# Designing an antibody against a stress-response A/B barrel protein

The target is a stress-response A/B barrel domain-containing protein from Perkinsus. The binding site covers a helical stretch, the loop that follows it, and neighbouring residues from early in the chain.

Target sequence: MSTITHMVCFKLREGVSEETINQLTAKCLSMKDSIPVVKDLQVHRDLGLDPARNQDFMLVVRFGDIEGYQNYASNPIHLGIIENFIKPATVPGSRSAMQFKC

The binder is an antibody Fv, which starts as: VH: EVQLVQSGAEVKKPGESLKISCKGSGYSLSFGMIGWVRQMPGKGLEWMGDIGLQISLTTYSEKFKVQVTISADKSISTAYLQWSSLKASDTAMYYCARDRFSTGDDNDAELEYWGQGTLVTVSS VL: DIVMTQTPLSLSVTPGQPASISCRSSQSLLDGGGNNLLHWYLQKPGQSPQLLIYKASNRASGVPDRFSGSGSGTDFTLKISRVEAEDVGVYYCSQDFGTKITFGQGTKVEIK

Predicted complex (target, then binder):
Amino acid sequence: MSTITHMVCFKLREGVSEETINQLTAKCLSMKDSIPVVKDLQVHRDLGLDPARNQDFMLVVRFGDIEGYQNYASNPIHLGIIENFIKPATVPGSRSAMQFKC
Amino acid sequence: EVQLVQSGAEVKKPGESLKISCKGSGYSLSFGMIGWVRQMPGKGLEWMGDIGLQISLTTYSEKFKVQVTISADKSISTAYLQWSSLKASDTAMYYCARDRFSTGDDNDAELEYWGQGTLVTVSS
Amino acid sequence: DIVMTQTPLSLSVTPGQPASISCRSSQSLLDGGGNNLLHWYLQKPGQSPQLLIYKASNRASGVPDRFSGSGSGTDFTLKISRVEAEDVGVYYCSQDFGTKITFGQGTKVEIK
């Protein structure tokens, strides 16, 4: 069965504490339970093996179809997490993303 | 309606402390990020720094990072700009601002909402 | 810090005529998604700044279509196709590439 996977990466801001990264991670993971179209959600930290070229933080979200992704993208819960956790913790201009079937 | 309402004008003497405020209201439960912008009399705009209200993470301009403190009280959706010891050169208009609300998977900051400004006058 | 340089610093325009303001950044403002993180603001006399153009070319809500932005990388232009009396004020470009915002010096636009 084919699902839609959304991957998004960012650089984290200078001075972001481990406590703040844990808060961001917990809020992102909570969307698995709070947004019905989200079938699976993972959060990953870069290992630091190539910090000049690598991103720092990755969110992987899976949906049943493209409509599920579109529902998630505009979902008020997701938008609230963007406004209150993702934007303050990440570097503007660092976003990189793709959607694919797997 | 999204609004940023700032505390009133201040007249102070050199050496005094000051804390001015910017209260957000509107559709959001918290106001994401609030930034501060200085405008000296007859001069242009200077970004001073910003703070994420929910996580209290601050970013400062290099010019201002030892001169002011930016803080927040998320329970009342309020950001603060504060001096421990004012100088005459701190006389300026101070604006707070926040970016456009995201409509999708976007983390960029275009300052769409601005407070009315707080005039701070520091003179002997 | 990314330096933003505006030209001209002052512009006197006959009503109904076009106006053009240039903004140059000390480094590219183009992100990996193809967006230029360059914005234009207008501060009318006695008012707070207001957003006019975001991401180089997108008009903010309520901004008339006589305002247009263009450019990419390090060189950007704001154009007013027909200047009206209400367009008087100081225009600023700014960037938010990275975590620190910087503004240009401003361009004062007047009616003559």

Binder residues are labelled HC (heavy chain) or LC (light chain), and unlabelled residues belong to the target. Numbering is sequential along each chain. All structures and effects here come from computation, not from experiment. Each round alters the template, meaning the best design so far.

Round 1. HC G52A, HC R98S and LC D31R come together. HC Gly52 grazes Pro88, HC Arg98 forms a salt bridge with Glu83 near Lys87, and LC Asp31 rests on Gly93. With these substitutions, the modelled complex weakens, so they are dropped. HC Ala52 meets Pro88 and LC Arg31 hydrogen-bonds to the backbone of Pro92 and Gly93, but HC Ser98 makes no lasting contact. Losing the salt bridge, along with HC Gly32's hydrogen bond to Asn84, may outweigh the gains.

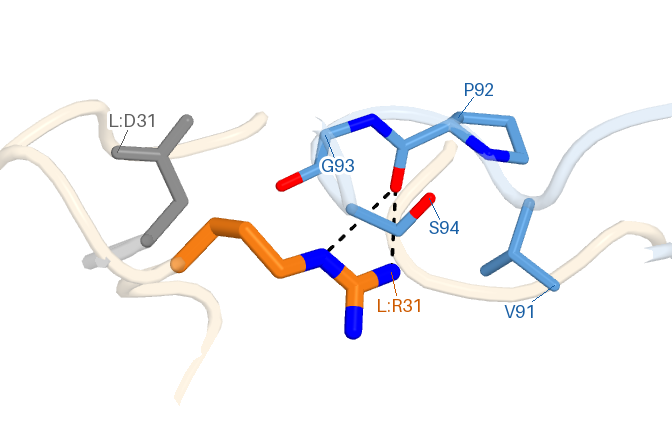
LC D31R beside target Val91 to Ser94, with the old side chain gray, the new one orange and the target blue. Throughout, dashed lines are the polar contacts of just the one model drawn; the text goes by what most predictions agree on, which may be fewer bonds.

Round 2. HC N107Y replaces an asparagine that touches Phe10 and Lys87 and hydrogen-bonds to Thr90 and the Val91 backbone. This binder is predicted to outperform the template, and replaces it. The tyrosine lies against Phe10, Ile82, Ile86 and Arg95, while HC Asp108 gains a backbone hydrogen bond to Lys87. A large ring probably fills this mostly hydrophobic patch better than a small amide.

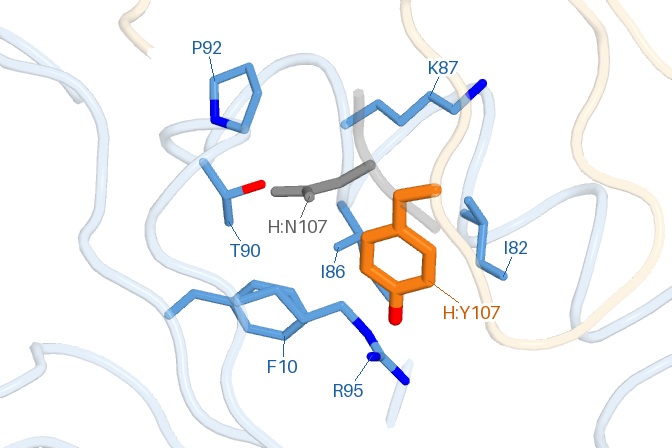
HC N107Y among target Phe10, Ile82, Ile86, Lys87 and Arg95.

Round 3. HC S30Q, M33W and F101S alter residues that contact, respectively, Asn84, the Lys87 and Pro88 pair, and Glu83. The trio would seem to leave predicted affinity far lower, and is discarded. The antibody cannot be placed reliably on the target, so there are no contacts to explain the loss.

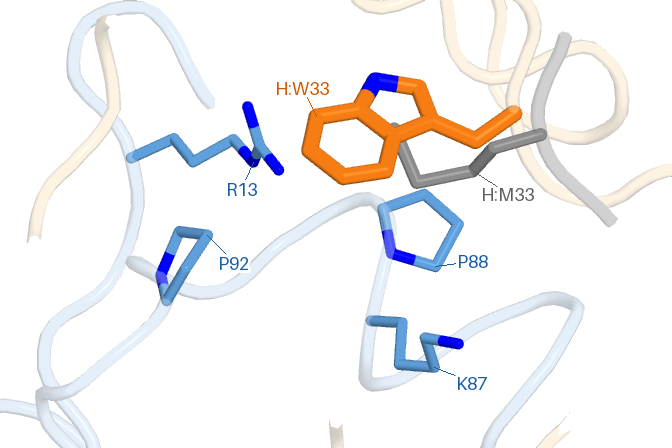
HC M33W with target Arg13, Lys87, Pro88 and Pro92.

Round 4. HC M33V, T59Q and S102D replace the methionine on Lys87 and Pro88, a threonine hydrogen-bonded to Arg13, and a serine hydrogen-bonded to Glu83 and Lys87. Computed binding trails far behind that of the template, which stays. The valine keeps only Pro88, and the glutamine hardly reaches Arg13. The aspartate pairs with Lys87 but sits near the negative Glu83, so repulsion may compound the lost contacts.

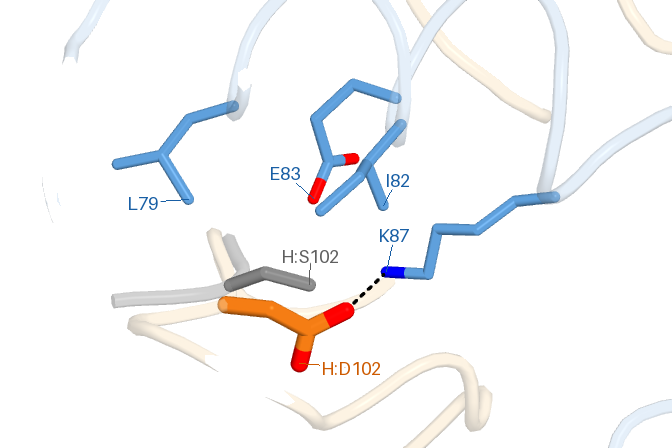
HC S102D near target Leu79, Ile82, Glu83 and Lys87.

Round 5. HC G32A, HC Y107F and LC F97Y change the tyrosine in the hydrophobic patch and two residues with backbone hydrogen bonds, HC Gly32 to Asn84 and LC Phe97 to Gly93. For predicted binding, the set is strongly detrimental and is not kept. Both bonds disappear, and HC Phe107 retains the hydrophobic contacts but loses Arg95. Any of these losses could contribute.

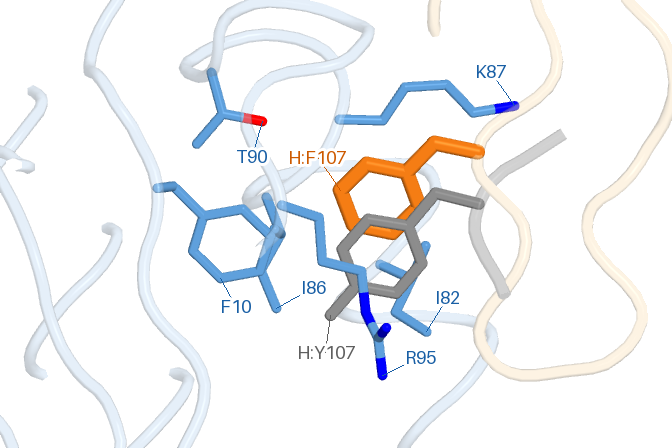
HC Y107F among target Phe10, Ile82, Ile86 and Arg95.

Round 6. LC G32N and G33E replace glycines that only brush Arg95 and, for the first, Gly93. The prediction is a probable improvement, and both join the template. LC Asn32 hydrogen-bonds to the Ser94 backbone, and LC Glu33 forms a salt bridge with Arg95. Together they seem to supply polar partners for this loop, outweighing losses elsewhere such as HC Asp50's salt bridge with Arg13.

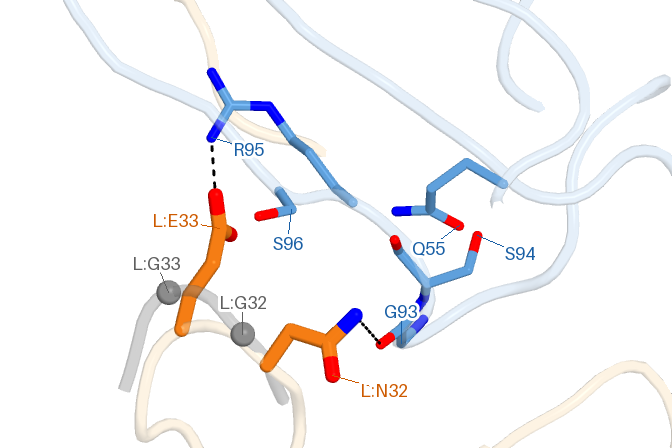
LC G32N and G33E beside target Gly93, Ser94 and Arg95.

Round 7. HC S30T adds a methyl group to a serine that now just grazes Asn84. The modelled complex holds about as before, and the template is unchanged. The threonine skims Gly80, Glu83 and Asn84, apparently too lightly to matter.

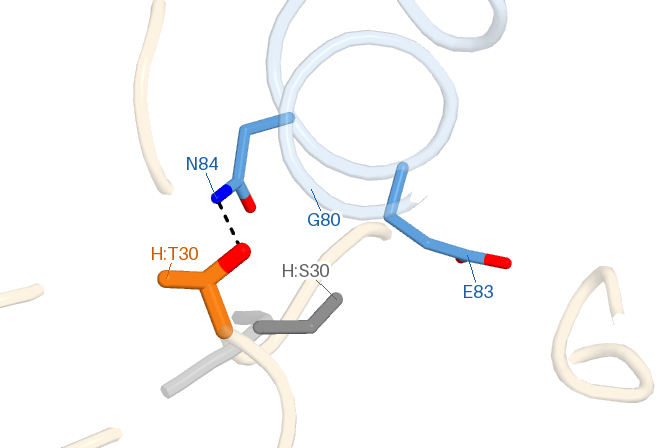
HC S30T near target Gly80, Glu83 and Asn84.

Round 8. HC Q54G removes a side chain lying against Asn84 and Phe85. This binder is predicted to underperform the template and is set aside. Glycine scarcely reaches either residue, while HC Leu57 loses Val16 and HC Phe101 loses Glu83. The glutamine likely provides packing and helps steady the surrounding interface.

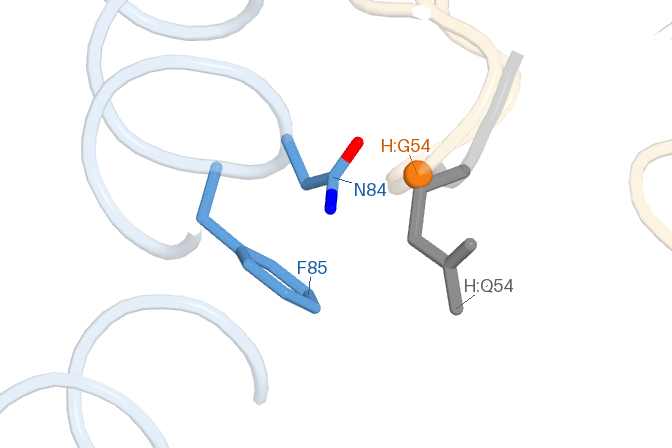
HC Q54G beside target Asn84 and Phe85.

Round 9. HC L29V shortens a leucine in glancing contact with Asn84. It would seem to leave computed affinity about where it was, so leucine stays. The valine has no persistent contact, suggesting a peripheral position.

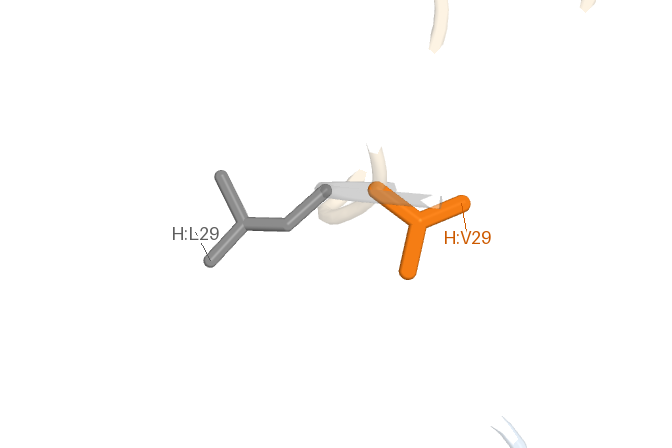
HC L29V, with no target residue close enough to draw.

Round 10. HC Y107N and LC F97Y replace the tyrosine nestled against Phe10, Ile82, Ile86, Lys87 and Arg95, and a phenylalanine now grazing Pro92. Predicted binding trails that of the template, which stands. LC Tyr97 still grazes Pro92, whereas HC Asn107 merely brushes Gly93. The vacated hydrophobic patch is the likelier cause, consistent with round 2.

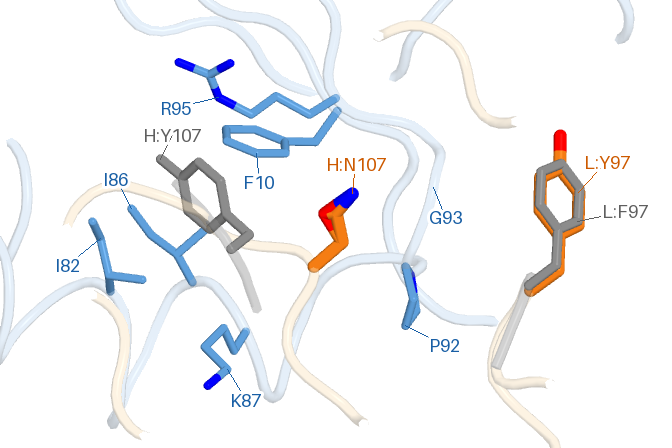
HC Y107N and LC F97Y with target Phe10, Ile82, Ile86, Pro92 and Gly93.

Round 11. HC M33I swaps a methionine that currently touches Arg13 and Pro88. For modelled binding, the substitution is roughly neutral and is not adopted. Isoleucine keeps Pro88 and exchanges Arg13 for Lys87, plausibly an even trade between similarly sized hydrophobic residues.

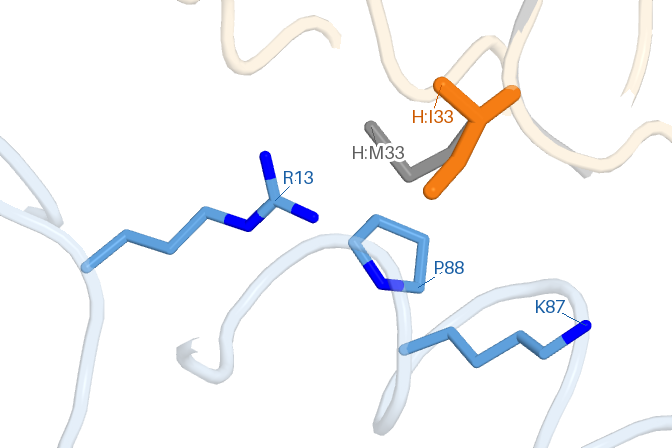
HC M33I near target Arg13, Lys87 and Pro88.

Round 12. HC Q54S, S102R and Y107E alter the glutamine on Asn84 and Phe85, the serine bonded to Glu83 and Lys87, and the tyrosine in the hydrophobic patch. The prediction is a probable large impairment, so the template stays. HC Ser54 keeps both neighbours, and HC Arg102 pairs with Glu83 but approaches the positive Lys87. HC Glu107 finds no stable partner, probably because a charged side chain suits the patch poorly, though its share of the loss is uncertain.

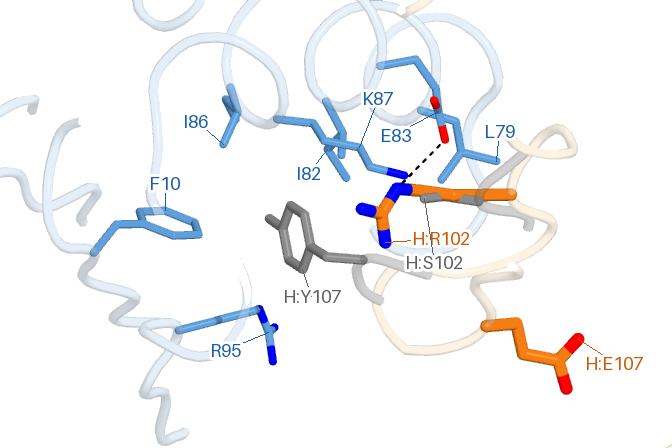
HC S102R and Y107E with target Phe10, Ile82, Glu83, Ile86 and Lys87.

Round 13. HC L29S and G32T change the leucine grazing Asn84 and the glycine whose backbone bonds to it. Owing to this pair, the modelled complex weakens, and neither is kept. HC Ser29 makes no lasting contact. HC Thr32 bonds to the Glu83 backbone instead of Asn84, and HC Ser102 loses its bond to Lys87. As in round 5, a side chain at HC position 32 may disturb the fit against the helix.

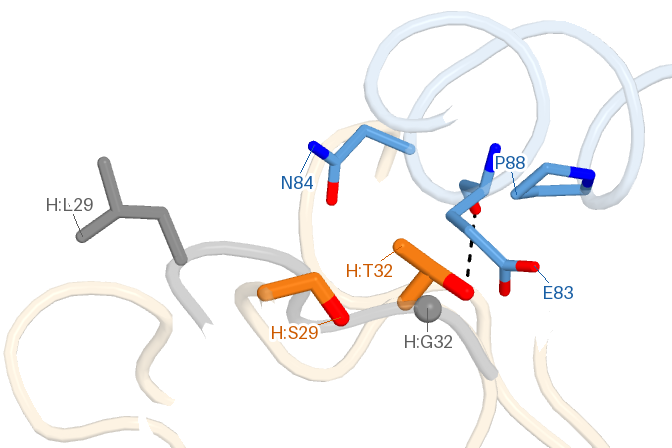
HC G32T and L29S near target Glu83, Asn84 and Pro88.

Round 14. HC Q54N, HC D99Y and LC D31N replace the glutamine on Asn84 and Phe85, an aspartate paired with Lys87 near Glu83, and an aspartate on Gly93. This binder is expected to underperform the template and is dropped. Both asparagines preserve the old contacts, but HC Tyr99 does not engage the target. The missing salt bridge is a plausible cause, although contacts also shift elsewhere.

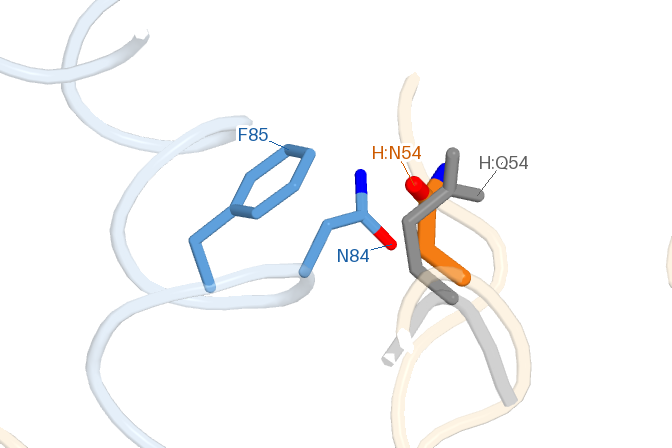
HC Q54N beside target Asn84 and Phe85.

Round 15. HC S30T, HC A109Y and LC F97L change a serine grazing Asn84, an alanine without a regular partner, and a phenylalanine grazing Pro92. They would seem to leave predicted affinity higher, and all enter the template. HC Tyr109 lies against Lys87 and Pro92, HC Thr30 settles on Asn84, and LC Leu97 remains marginal. LC Asn32 also gains a backbone bond with Gly93. Since HC S30T alone changes little, the new ring's packing is an attractive explanation, but it is never tested separately.

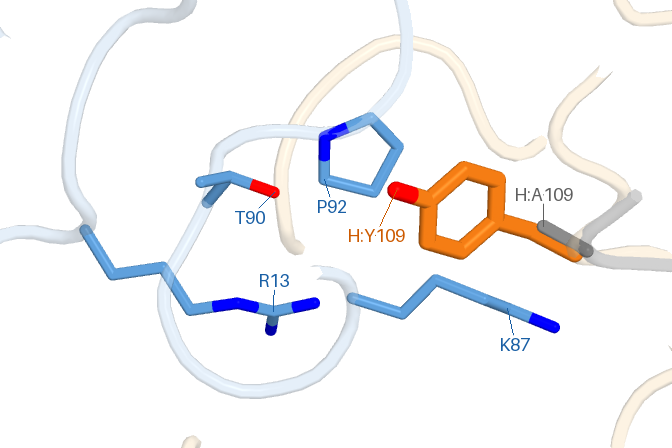
HC A109Y among target Arg13, Lys87, Thr90 and Pro92.

The best design carries HC S30T, N107Y and A109Y with LC G32N, G33E and F97L, and is predicted to bind far better than the starting antibody.

Final sequence: VH: EVQLVQSGAEVKKPGESLKISCKGSGYSLTFGMIGWVRQMPGKGLEWMGDIGLQISLTTYSEKFKVQVTISADKSISTAYLQWSSLKASDTAMYYCARDRFSTGDDYDYELEYWGQGTLVTVSS VL: DIVMTQTPLSLSVTPGQPASISCRSSQSLLDNEGNNLLHWYLQKPGQSPQLLIYKASNRASGVPDRFSGSGSGTDFTLKISRVEAEDVGVYYCSQDLGTKITFGQGTKVEIK

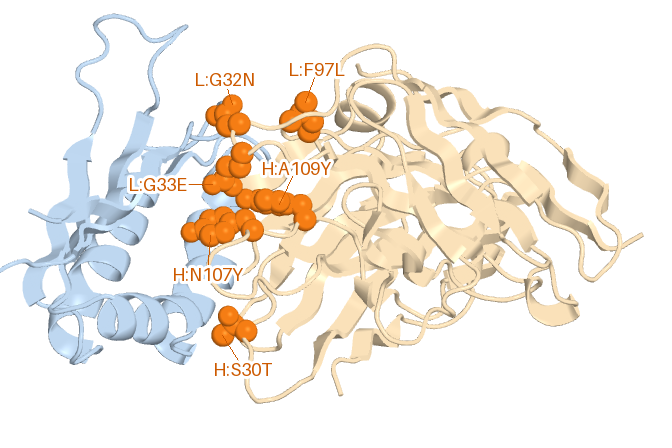
The whole final complex, with the target pale blue, the binder pale orange and the changed side chains as orange spheres.

The predictions most clearly favor tyrosine at HC position 107, against target Phe10, Ile82, Ile86 and Arg95. They also favor polar partners for the loop from Gly93 to Arg95, supplied jointly by LC Asn32 and Glu33, and a side chain such as HC Gln54 on Asn84 and Phe85. An aromatic residue at HC position 109 may add useful packing, while either methionine or isoleucine at HC position 33 covers Pro88.

The better-ranked designs keep HC Gly32 against the helix and retain the salt bridges from HC Arg98 to Glu83 and HC Asp99 to Lys87. They also keep the small, neutral HC Ser102, where either charge would meet a like charge on the target. These preferences come from combined substitutions and are less certain. Overall, the predictions argue against vacating the hydrophobic patch, stripping the side chain from HC position 54, or upsetting the charge pairing around Glu83 and Lys87.